# Mutating a nanobody against a Burkholderiales surface antigen domain

The target is a surface antigen domain-containing protein from Burkholderiales, possibly just one domain of it. The binding site combines helices, strands and loops, with both hydrophobic and polar side chains.

Target sequence: MKRFLTIMVLLGGVATSVQAQSNLRFLQNTPISKFKGADTELLTKALNQALDTGEDGTPVTWKNNDTGSSGSITPSKDPEGRSNCRKALVKNRHQKLYNATEAVFCKANDKWKLVSN

The binder is a 126-residue nanobody, numbered sequentially rather than by an antibody scheme.

Starting sequence: QVQLVESGGGLVQPGGSLRLSCAASGSLFFLFPMGWYRQAPGKQRELVAHIASDGSTNYADSVKGRFTISRDNAKNTVYLQMNSLKPEDTAVYYCNELFPVDTDDGEEEAAPRGSWGQGTQVTVSS

Every structure and outcome here is a computer prediction, not a measurement. Each mutant changes the binder and is compared with the current lead, initially the starting design.

## 1. P100M and D105M

In the binder's CDR3, P100 rests against target L27 and K34, while D105 has no steady contact. Is this mutant predicted to be a weaker or stronger partner?

Stronger, it appears, and it becomes the current lead. M100 keeps both contacts and adds a backbone-to-backbone hydrogen bond with target S33, while M105 stays free. The pose shifts, bringing binder L98 against target F26 and binder D102 into a salt bridge with K34. Proline lacks a backbone NH, so replacing it may help, though neither mutation is tested alone.

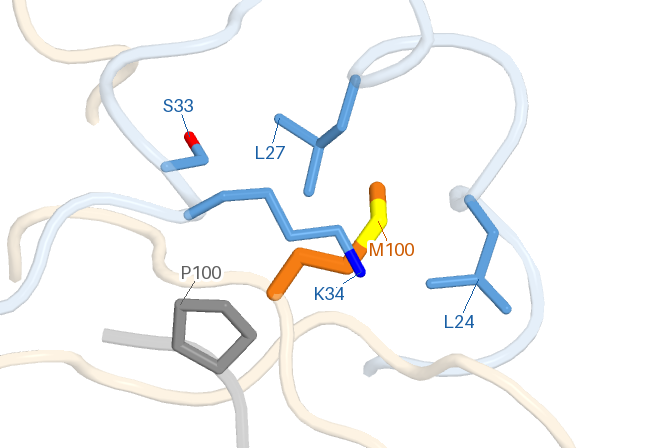
P100M beside target L24, L27, S33 and K34, with the old side chain gray, the new one orange and the target's residues blue. Only one of the repeated predictions is pictured each time, with dashes for its possible hydrogen bonds; some don't hold up in repeat predictions, and the text doesn't count them.

## 2. L28T and R113N

Binder L28, in CDR1, touches helical target residues T40 and L43. R113, in CDR3, hydrogen-bonds to the backbone of target F35. How is the predicted favourability of binding affected?

It drops sharply, leaving no reliable pose. Threonine probably offers the helix too little hydrophobic surface, and asparagine may be too short to reach F35.

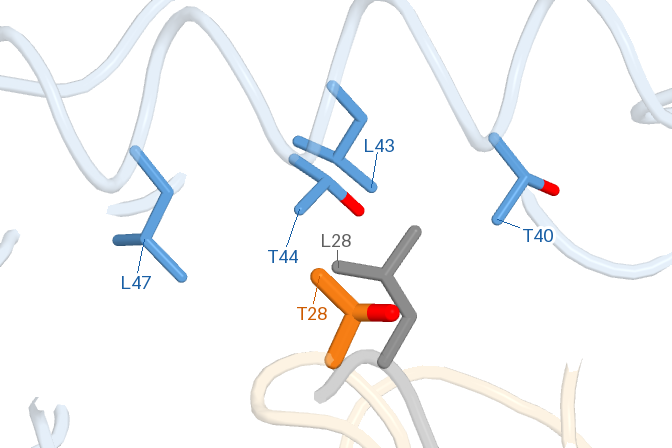
L28T beside target T40, L43, T44 and L47.

## 3. L31A and A52I

Binder L31 (CDR1) contacts target I32 and T101, and A52 (CDR2) meets target F26. Is the predicted effect beneficial, detrimental or neutral?

Strongly detrimental, and the binder cannot be placed with confidence. Alanine may leave a gap at position 31, or isoleucine may crowd F26.

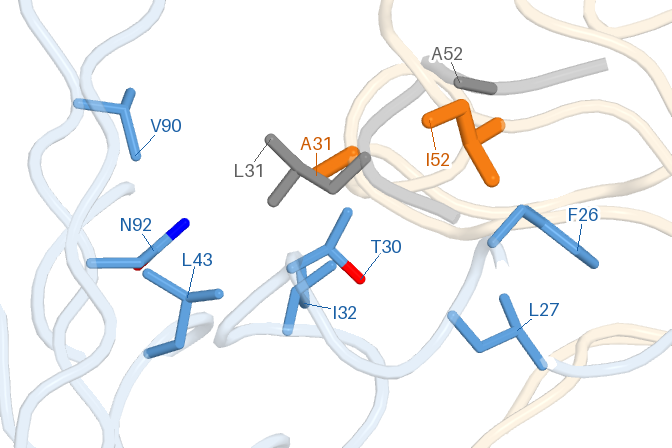
L31A and A52I with target F26, T30, I32 and V90.

## 4. F32L and A110S

Binder F32 (CDR1) lies against target I32, while A110 (CDR3) only grazes target L24 and L27. Does the model expect a weaker or stronger partner?

Apparently neither, so the current lead stays. L32 still meets target I32, suggesting that an aromatic ring is dispensable there. S110 remains peripheral, brushing target A20, Q21, L24 and L27.

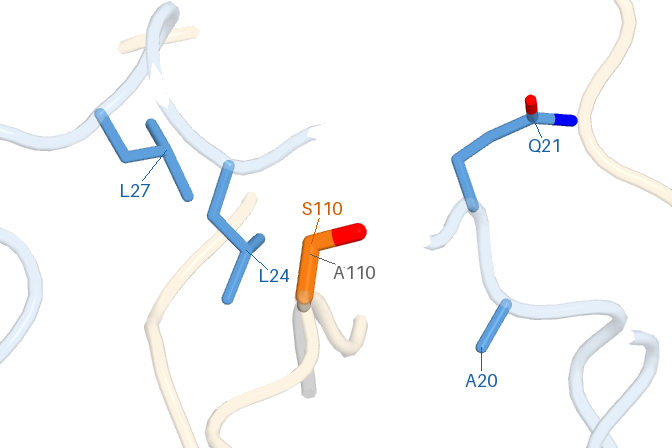
A110S near target A20, Q21, L24 and L27.

## 5. F30E and A110D

Binder F30 (CDR1) covers target strand residues T101, A103, F105 and L114, plus N117. A110 lightly touches target L24 and L27. What happens to the computed favourability of binding?

It falls steeply, and the pose becomes uncertain. Burying a charge on this largely hydrophobic surface is probably costly, though D110 may contribute too.

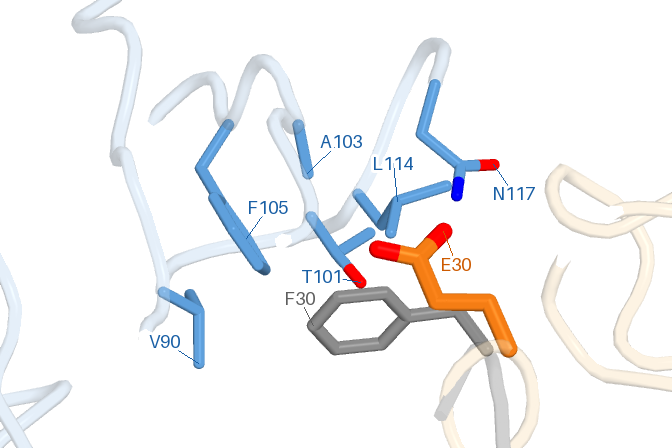
F30E laid onto the earlier design's pose, with target T101, A103, F105 and L114.

## 6. L31W and E109Y

Binder L31 sits against target I32 and T101, and E109 (CDR3) against target L24. Are these mutations predicted to help, hurt or do nothing?

They hurt badly, with no dependable pose. Tryptophan may overfill a space that alanine underfills, although both mutants carry a second mutation.

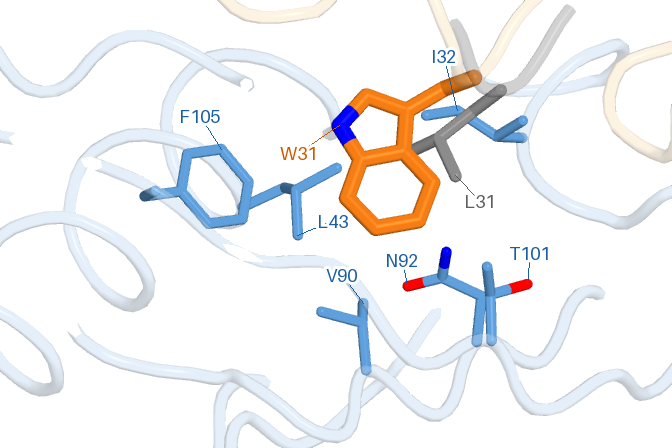
L31W among target I32, L43, V90 and T101.

## 7. L28P and L98I

Binder L28 contacts target T40 and L43, while L98 (CDR3) leans on target F26. Is the modelled partnership weaker or stronger?

Far weaker, and no clear pose emerges. Like threonine, proline lacks leucine's reach, and it also constrains the backbone. Isoleucine's different branching could disturb the F26 contact.

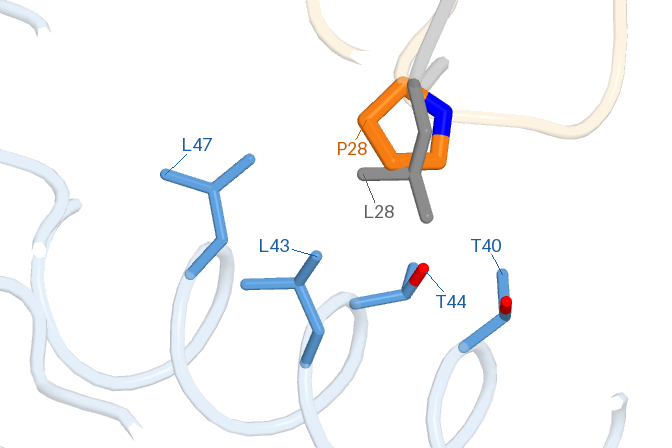
L28P beside target T40, L43, T44 and L47.

## 8. F30L and F99I

Binder F30 spans the target's strands around A103 and F105, and F99 (CDR3) touches target S33. Does binding become more or less favourable in the model?

Much less, with the binder's placement in doubt. Both replacements are hydrophobic, so shape may matter: leucine could cover the strands less well than a flat ring.

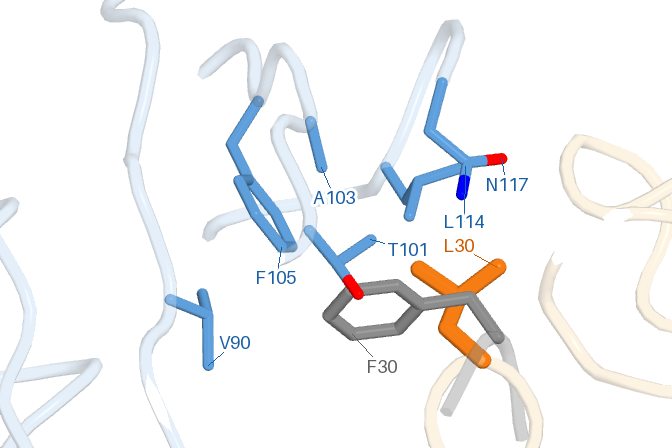
F30L laid onto the earlier design's pose, with target T101, A103, F105 and L114.

## 9. I51L and E107D

Neither binder I51 (CDR2) nor E107 (CDR3) touches the target steadily. Which label fits the prediction: beneficial, detrimental or neutral?

Severely detrimental, with no trustworthy pose. The contacts do not explain this result from two conservative mutations.

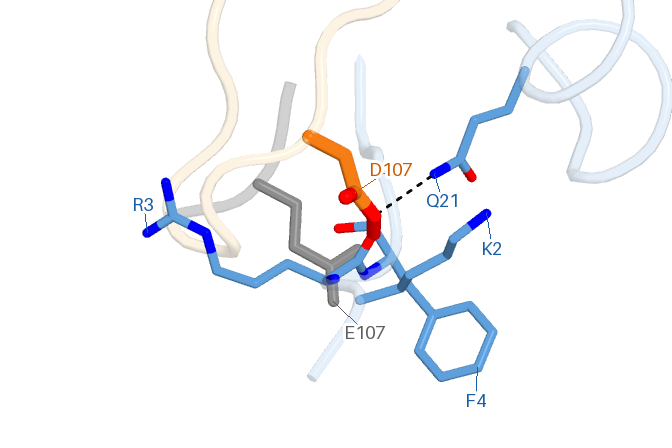
E107D with target K2, R3, F4 and Q21.

## 10. F30I and D102Y

Binder F30 lies across the target's strands, and D102 (CDR3) forms a salt bridge with target K34. Is a weaker or stronger partner expected?

A much weaker one, without a convincing pose. Tyrosine cannot keep the salt bridge, and isoleucine, like glutamate and leucine, lacks the ring that position 30 may need.

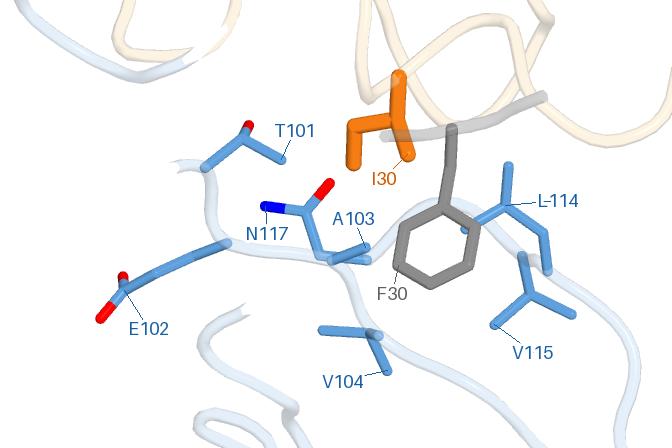
F30I beside target T101, A103, L114 and N117.

## 11. I51L and E108N

Binder I51 has no lasting target contact, while E108 (CDR3) pairs its charge with target K34. How does the predicted favourability of binding respond?

It drops greatly, and the pose is unresolved. Losing the salt bridge could be responsible, but so could I51L, which mutant 9 shares.

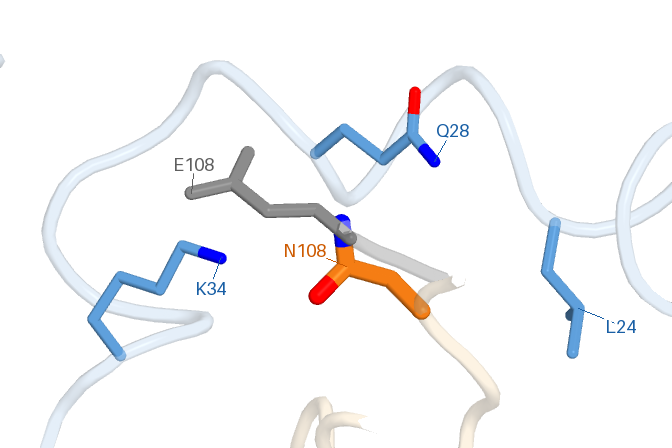
E108N near target L24, Q28 and K34.

## 12. F32I and M100L

Binder F32 touches target I32. M100 contacts target L27, S33 and K34, with a backbone hydrogen bond to S33. Is the computed effect beneficial, detrimental or neutral?

Beneficial, and this mutant becomes the current lead. The pose shifts, and binder I32 still meets target I32. L100 keeps methionine's contacts and hydrogen bond and adds target L24. Leucine may suit these helical leucines better, though F32I could share the credit.

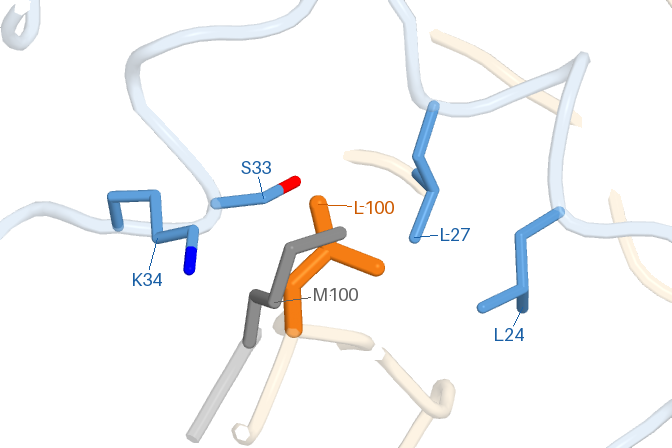
M100L beside target L24, L27, S33 and K34.

## 13. P33Y and H50M

Binder P33 (CDR1) nestles against target L27 and T30, and H50 (CDR2) against target F26. Is this a weaker or stronger partner in the model?

Far weaker, it appears, with no settled pose. Tyrosine may be too bulky for proline's place, and methionine gives up a ring beside F26.

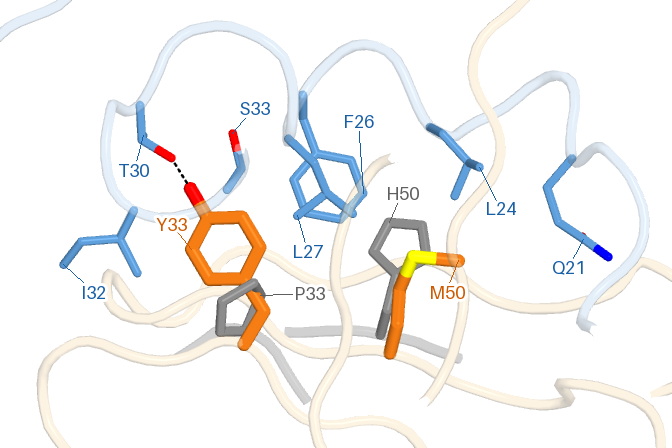
P33Y and H50M with target F26, L27, T30 and I32.

## 14. F99R and M105D

Binder F99 rests on target S33. M105 has no steady contact, and mutating it restores the original aspartate. Does the predicted favourability of binding rise, fall or hold?

It rises, making this the current lead. R99 hydrogen-bonds to the backbone of target F35, despite the like charge of nearby K36. D105 stays free, and the shifted pose puts binder A52 against target F26. Arginine offers a hydrogen-bond donor that phenylalanine and isoleucine lack, which may help, though its effect is not isolated.

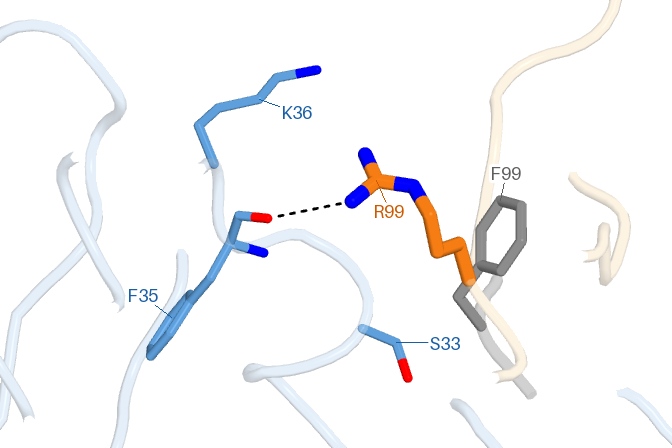
F99R beside target S33, F35 and K36.

## 15. L28N and P33R

Binder L28 now touches target I32, T40 and L43, and P33 meets target L27 and T30. Is the forecast beneficial, detrimental or neutral?

Heavily detrimental, and the model cannot place the binder reliably. Asparagine, like threonine and proline, probably supplies too little hydrophobic bulk at position 28. Arginine, like tyrosine, may overcrowd position 33.

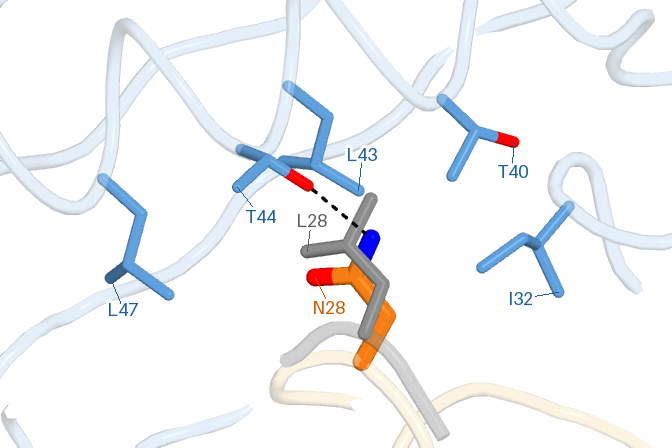
L28N beside target I32, T40, L43 and T44.

## Which design comes out ahead?

Mutant 14 is the best overall, differing from the start by F32I, F99R and P100L. Its interface is modelled confidently, and its predicted binding is far better than the starting design's.

Final sequence: QVQLVESGGGLVQPGGSLRLSCAASGSLFFLIPMGWYRQAPGKQRELVAHIASDGSTNYADSVKGRFTISRDNAKNTVYLQMNSLKPEDTAVYYCNELRLVDTDDGEEEAAPRGSWGQGTQVTVSS

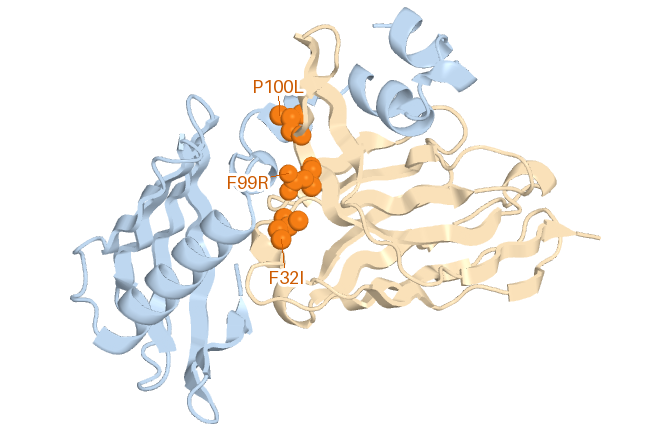
The final complex, with the target pale blue, the binder pale orange and side chains that differ from the start as orange spheres.

## What does this target want from a binder?

The predictions favor a hydrophobic CDR1. Binder L28 meets target I32, T40 and L43, aromatic F30 covers the strands, and medium-sized L31 fits among target I32, V90 and T101. Compact P33 sits by target L27 and T30, while binder H50 and small A52 meet target F26. Position 32 tolerates phenylalanine, leucine or isoleucine.

In CDR3, they favor bonds to the target's 33–35 stretch. Binder L98 and hydrophobic L100 use their backbones to hydrogen-bond to S33, R99 reaches the F35 backbone, and acidic D102 and E108 pair with K34.

They argue against replacing L28 or F30, resizing L31, enlarging P33, removing those acids, or assuming that a residue without contacts, such as I51, is free to change. Because every mutant carries two mutations, each single-position preference remains an inference.